Changing an antibody against ClpS

The target is the ATP-dependent Clp protease adapter protein ClpS from Rhizobium: MGSKDGALKPKTATKPRLKRPRLYKVILVNDDYTPREFVILVLRAVFRMSEETGYRVMMTAHKLGTCVVVVCARDIAETKASEATDLAKDAGFPLMFTTEPEE

The starting antibody Fv, with its heavy chain (HC) and light chain (LC) each numbered sequentially: VH: QVQLQQSGAELVKPGASVKLSCKASGYTPRHSRWQWVKQRPGQGLEWIGEIWPLLDYINYNQKFKGKATLTVDTSSSTAYMQLSSLTSEDSAVYYCANYSSESAYWGQGTTLTVSS VL: DVVMTQTPLSLPVSLGDQASISCRSSQSLLYSNGNLNLHWYLQKPGQSPKLLIYKISNLASGVPDRFSGSGSGTDFTLKISRVEAEDLGVYFCSQIFQGQLTFGGGTKLEIK

The predicted pose of the binder on its target:
């Protein structure tokens, strides 16, 4: 015998629109020089993708020129994009991740 | 601020294998990677390969594919290089180095002598 | 493969001289997104190499400001404004391009 409260709450109030922080896309930019397996390794290590998801993201960027990797808060998006791009630069590849507002 | 301690000198016969180790003490950044470098007496530096734990990535100089095998034990911060089918041309000092974007720390080197 | 060619092979100096060491790559190391992994090392006799300069021109921690690095494309230079005894040894440039690390052949800085 546990429940004390079964009442439904009314749905009639209109909530004011709250300002939300603008979200940012992290975007993988295709290039013709970075090996496909390296791209997938970066996607796995920085963005926690499975190998299969990383392959699909890499192939989308290959086909379309770019692919959205993740959408998140600006600070996180910029940090992850920089981290991923710097790993590639340190290996001597031109692979690049950029950010832009989702809107 | 990383110190690398390499294993001691080795004297081995031709045809044998040897496994060299390189232990980091102090904090290694997550993005750092291990390089292995060969230097014969009076000679320059020759890159063997690298292992990059964050990426689970191993990359060899083509000249050392089949000769060198790189592994890492991240729990002990120890990198290993096995050299197989040794000949006198493998006699050298072998360095490990731990690289980041803005730093490179080198071990003291391990002398390998391959002698009949 | 990128080949790194250093000149001179031997550089005799007097203490207090300016020294200049050149490193040339067989192909441009620059992508349109910038950043070059060109580094300079000093190996003193009986010691392991020690990082002096990373990414062309940045002094590594603890390196005196008499050292400087410059260059772009295929041509890179290490300069020492006033050579001191502790600067003697073999200088190597290195680069990382397309996943491959390559060293120059070395320049021995020695007393005349």
């Amino acid at each position: 015998m546990g429940s004390k409260d079964g009442a439904l709450k009314p749905k009639t109030a209109t909530k004011p629109r709250l300002k939300r922080p603008r979200l940012y896309k992290v975007i993988l930019v295709n290039d013709d020089y970075t090996p496909r397996e390296f791209v997938i390794l970066v996607l796995r290590a920085v963005f926690r993708m499975s190998e299969e998801t990383g392959y699909r993201v890499m192939m989308t960027a290959h086909k379309l020129g770019t692919c959205v990797v993740v959408v998140c808060a600006r600070d996180i998006a910029e940090t992850k994009a920089s981290e991923a791009t710097d790993l590639a630069k340190d290996a001597g590849f031109p692979l690049m991740f950029t950010t832009e507002p989702e809107e | 601020q990383v110190q690398l301690q390499q294993s001691g000198a080795e004297l081995v016969k031709p045809g044998a294998s040897v496994k060299l180790s390189c232990k980091a003490s102090g904090y290694t950044p997550r993005h750092s990677r291990w390089q292995w470098v060969k230097q014969r007496p009076g000679q320059g530096l020759e890159w063997i390969g690298e292992i990059w734990p964050l990426l689970d990535y191993i990359n060899y100089n083509q000249k050392f594919k089949g000769k060198a095998t790189l592994t890492v034990d991240t729990s002990s911060s120890t990198a290993y290089m096995q050299l197989s089918s040794l000949t006198s041309e493998d006699s050298a000092v072998y360095y490990c180095a731990n690289y980041s974007s803005e730093s490179a720390y080198w071990g003291q080197g391990t002398t390998l002598t391959v002698s009949s | 493969d990128v080949v790194m060619t250093q000149t001179p092979l031997s550089l005799p100096v007097s203490l207090g001289d300016q020294a200049s060491i050149s490193c040339r790559s067989s192909q441009s190391l620059l992508y349109s997104n910038g950043n070059l992994n060109l580094h300079w090392y000093l190996q003193k006799p009986g010691q392991s190499p020690k990082l002096l300069i990373y990414k062309i021109s940045n002094l590594a921690s603890g390196v005196p400001d008499r050292f400087s690095g410059s260059g772009s494309g295929t041509d890179f230079t290490l300069k020492i404004s006033r050579v001191e005894a502790e600067d003697l040894g073999v200088y190597f440039c290195s680069q990382i391009f397309q996943g491959q690390l390559t060293f120059g052949g070395g320049t021995k800085l020695e007393i005349k």

Every structure and binding outcome here comes from computational prediction rather than measurement.

Problem: This mutant combines Y to W at HC position 57 with Y to F at LC position 31. HC Y57 rests against target F38 and L41, and LC Y31 against target Y33, F93 and P94. Is it a weaker or stronger partner?

Solution: Stronger, the prediction says, so it becomes the current lead. Both rings keep their contacts, with HC W57 adding target E37 and F93, and LC F31 adding target G92. Broader packing probably helps, though neither change can be credited alone.

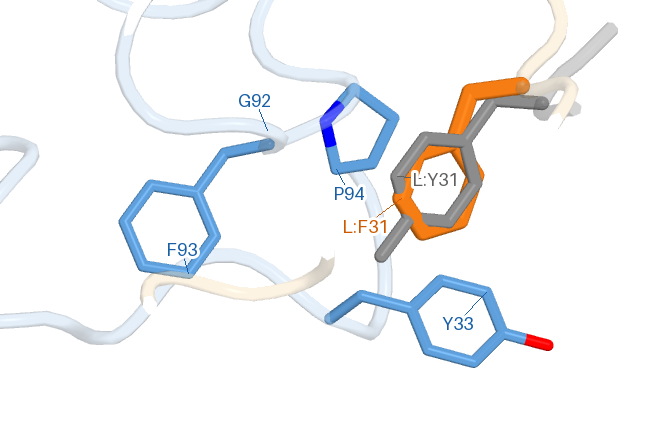
Y to F at LC 31 beside target Y33, G92, F93 and P94, with the old side chain gray, the new orange and the target blue. These views use one predicted model apiece and draw its polar contacts as dashes; only those that persist from model to model count as bonds in the text.

Problem: HC W52 lies against target F38, L87 and A91. Does W to R at position 52 make binding tighter, looser or the same?

Solution: Far looser, as modelled. No reliable pose emerges, plausibly because a charged side chain suits this nonpolar patch poorly.

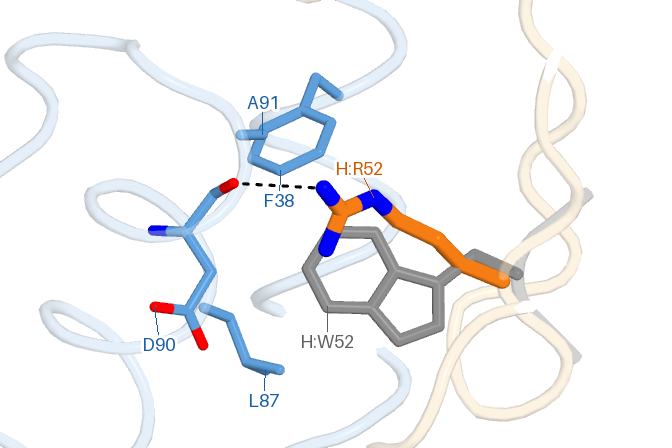
W to R at HC 52, with target F38, L87, D90 and A91.

Problem: HC L55 contacts F38, L41 and V42 on a target helix. How does L to I at position 55 fare against the current lead?

Solution: It is predicted to fare worse. Isoleucine keeps target F38 but trades L41 and V42 for A45. It is similarly oily, so its earlier branching may be the trouble.

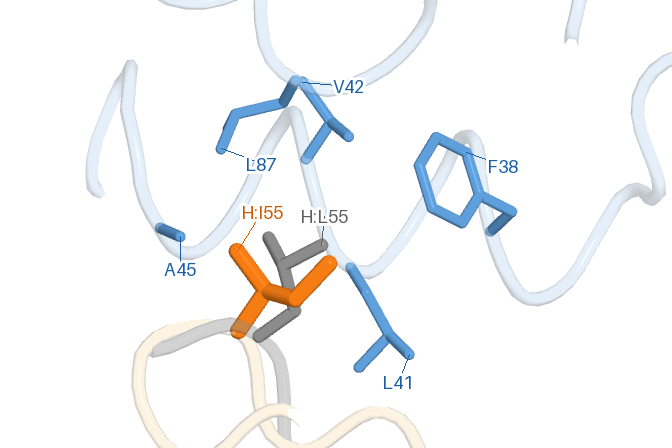
L to I at HC 55, with target F38, L41, V42 and A45.

Problem: LC I96 sits against target A91. Does I to R at position 96 disrupt association?

Solution: Yes, severely, in the prediction. Arginine touches target A91 and G92 and hydrogen-bonds to the D90 backbone, but LC K55 loses its salt bridge to target D90. A long, charged residue may crowd this spot.

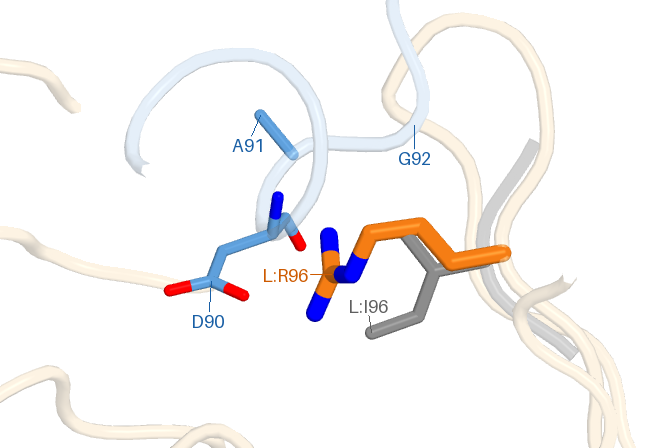
I to R at LC 96, with target D90, A91 and G92.

Problem: HC W57 covers target E37, F38, L41 and F93. Does W to M at position 57 weaken or strengthen association?

Solution: It weakens the computed association. Methionine reaches only target F38 and L41, suggesting that a flexible chain cannot replace the broad ring.

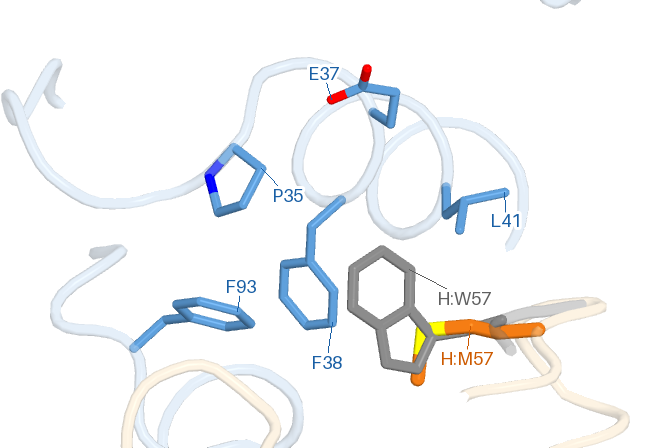
W to M at HC 57, with target E37, F38, L41 and F93.

Problem: This mutant pairs L to K at HC position 54 with G to E at LC position 99. The leucine touches target L87, and the glycine shares a backbone hydrogen bond with target A91. Is it a weaker or stronger partner?

Solution: Much weaker, by prediction, with no dependable pose. Placing charges beside nonpolar residues may be costly, but either change could be responsible.

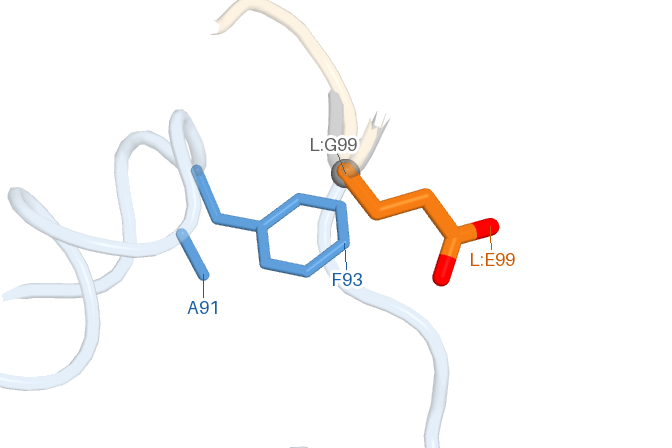
G to E at LC 99, with target A91 and F93.

Problem: Take W to H at HC position 52 with Y to F at HC position 99. The tryptophan meets target F38, L87 and A91, while the tyrosine has no consistent target contact. Tighter, looser or the same?

Solution: Looser, as computed. HC H52 only grazes target L87, and HC F99 makes no stable contact. Losing the large ring is the likelier cause, though the changes come together.

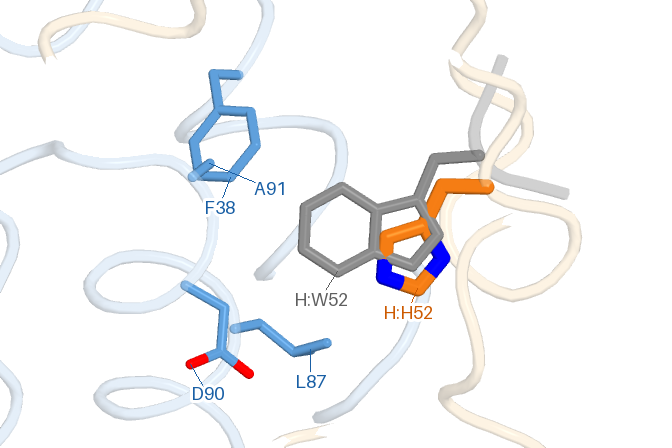
W to H at HC 52, with target F38, L87, D90 and A91.

Problem: HC R30 forms a salt bridge with target E83. How does R to Y at position 30 fare?

Solution: About equally in the prediction, so the current lead stays. Tyrosine finds no lasting contact, which suggests the bridge contributes little.

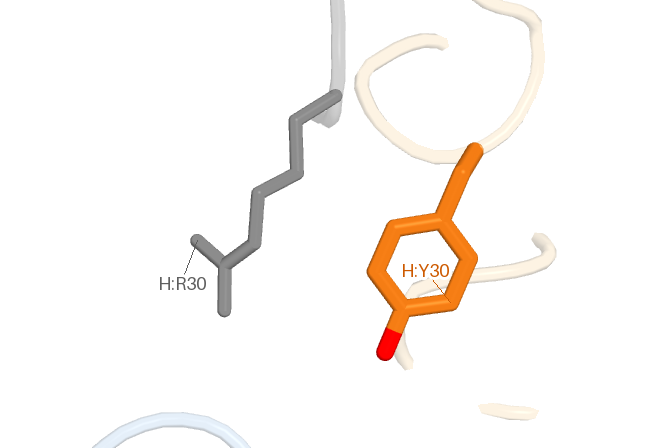
R to Y at HC 30, with the old binder overlaid on the new pose and no target residue near enough to draw.

Problem: HC D56 brushes target L41, and LC G99 bonds to the backbone of target A91. Does D to T at HC position 56, together with G to N at LC position 99, disrupt association?

Solution: No, modelled association is essentially unaffected, and neither change is kept. HC T56 has no steady partner, while LC N99 retains the backbone bond and touches target F93. Glycine is apparently not essential there.

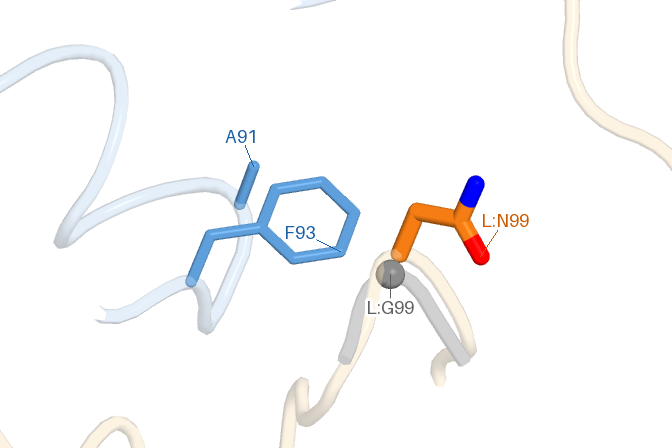
G to N at LC 99, with target A91 and F93.

Problem: LC N33 lies against target K89 and P94 and hydrogen-bonds with K89 and F93. Does N to D at position 33 weaken or strengthen association?

Solution: It strengthens predicted association and joins the current lead. Aspartate only skims target K89, F93 and P94, so its contacts do not explain the gain. Attraction to the positive lysine is one possibility.

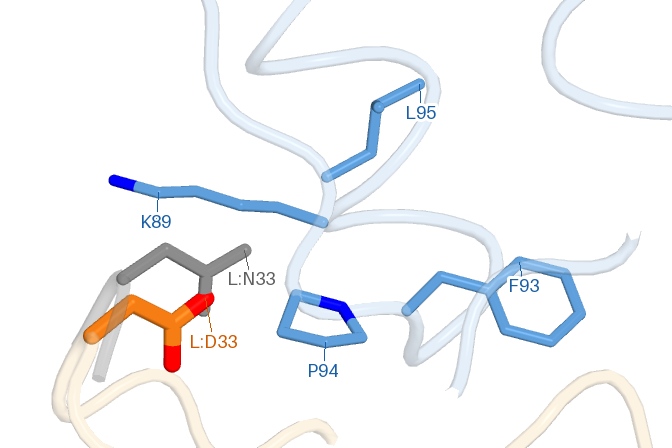
N to D at LC 33, with target K89, F93, P94 and L95.

Problem: HC W52 still contacts target F38, L87 and A91. In this updated design, does W to R at position 52 give a weaker or stronger partner?

Solution: A far weaker one is predicted again, without a trustworthy pose. The patch still seems to need a large nonpolar face.

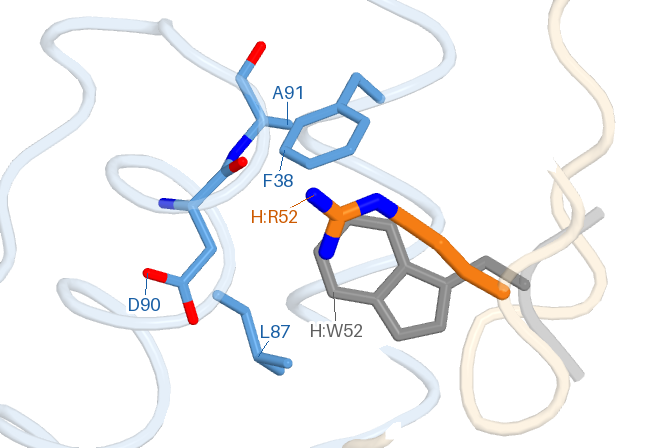
W to R at HC 52, beside target F38, L87, D90 and A91.

Problem: HC L55 still meets target F38, L41 and V42. Is binding now tighter, looser or the same with L to I at position 55?

Solution: Looser, by computation. Isoleucine again touches target F38 and A45 only, reinforcing the idea that shape matters here.

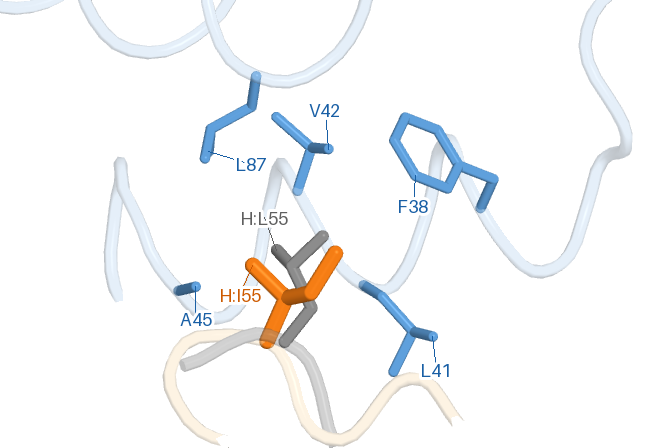
L to I at HC 55, beside target F38, L41, V42 and A45.

Problem: Starting from that same leucine against target F38, L41 and V42, how does L to F at HC position 55 fare?

Solution: Far worse, in the prediction. Phenylalanine keeps those contacts and adds target A45 and L87, but HC H31 loses packing against target E83, and HC R33 and S101 each lose a contact with target D90. The extra bulk may unseat other parts of the interface.

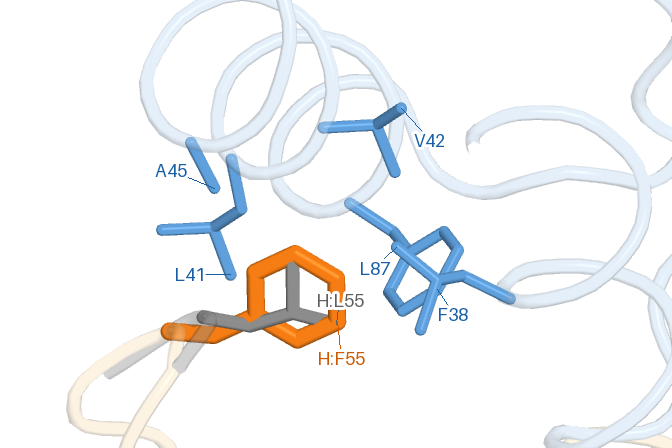
L to F at HC 55, with target F38, L41, V42, A45 and L87.

Problem: LC N35 leans on target K89 and hydrogen-bonds to its backbone. Does N to I at position 35 disrupt association?

Solution: Yes, modelled association suffers. Isoleucine holds no steady target contact, probably because its side chain cannot make that hydrogen bond.

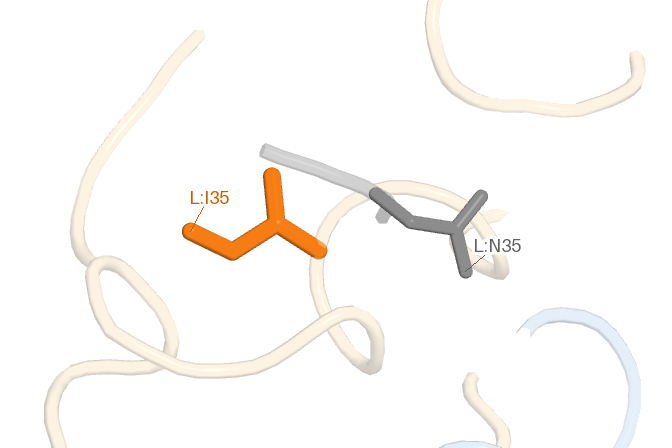
N to I at LC 35, with the old binder overlaid on the new pose and no target residue near enough to draw.

Problem: HC L54 rests on target A45 and L87. Does L to Y at position 54 weaken or strengthen association?

Solution: It strengthens computed association and enters the current lead. Tyrosine keeps both contacts and adds hydrogen bonds to target E83 and the A45 backbone. A ring with a polar tip seems to suit a nonpolar patch with a polar rim.

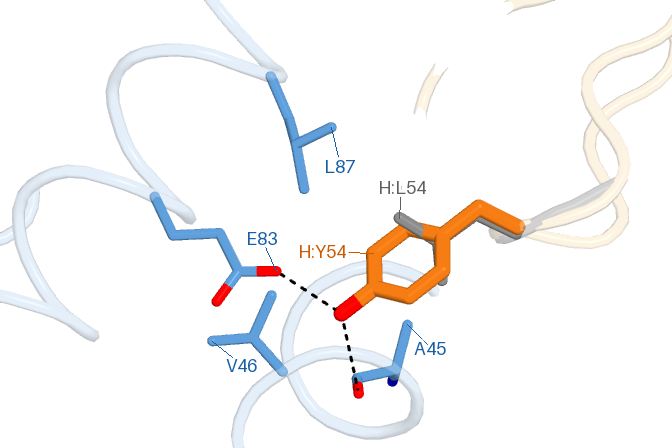
L to Y at HC 54, with target A45, V46, E83 and L87.

Problem: HC D56 now forms a salt bridge with target R44. Does D to E at position 56 make a weaker or stronger partner?

Solution: Neither, the prediction suggests, so aspartate stays. Glutamate preserves the charge and the bridge, and its added length appears to matter little.

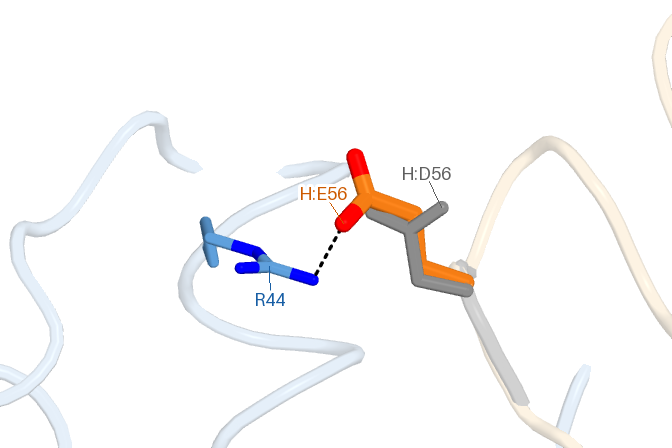
D to E at HC 56, with target R44.

The best design carries L to Y at HC position 54, Y to W at HC position 57, Y to F at LC position 31 and N to D at LC position 33. It is predicted to bind far better than the start: VH: QVQLQQSGAELVKPGASVKLSCKASGYTPRHSRWQWVKQRPGQGLEWIGEIWPYLDWINYNQKFKGKATLTVDTSSSTAYMQLSSLTSEDSAVYYCANYSSESAYWGQGTTLTVSS VL: DVVMTQTPLSLPVSLGDQASISCRSSQSLLFSDGNLNLHWYLQKPGQSPKLLIYKISNLASGVPDRFSGSGSGTDFTLKISRVEAEDLGVYFCSQIFQGQLTFGGGTKLEIK

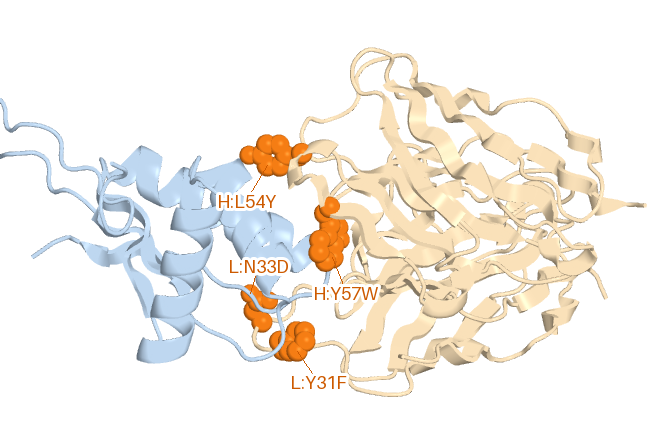
The whole final complex, with the target pale blue, the binder pale orange and side chains that differ from the start as orange spheres.

The predictions favor a binder that covers the target's nonpolar helical surface around F38, L41, V42, A45 and L87 with well-fitted side chains from the second HC binding loop. That means tryptophans at HC 52 and 57, leucine at HC 55, and a tyrosine at HC 54 that both packs and hydrogen-bonds.

Along target K89 to P94, they favor a mixed surface: an aromatic ring at LC 31, nonpolar isoleucine at LC 96, polar asparagine at LC 35, and aspartate at LC 33, which forms a salt bridge with target K89 in the final model. HC R33 and LC N37, Q98 and G99 hydrogen-bond to this stretch's backbone. HC 30, HC 56 and LC 99 tolerate some variation.

They disfavor arginine at HC 52 or LC 96, smaller replacements for the two tryptophans, and isoleucine at LC 35. At HC 55, both isoleucine and phenylalanine do worse than leucine, so fit appears to count for more than simply touching more of the target.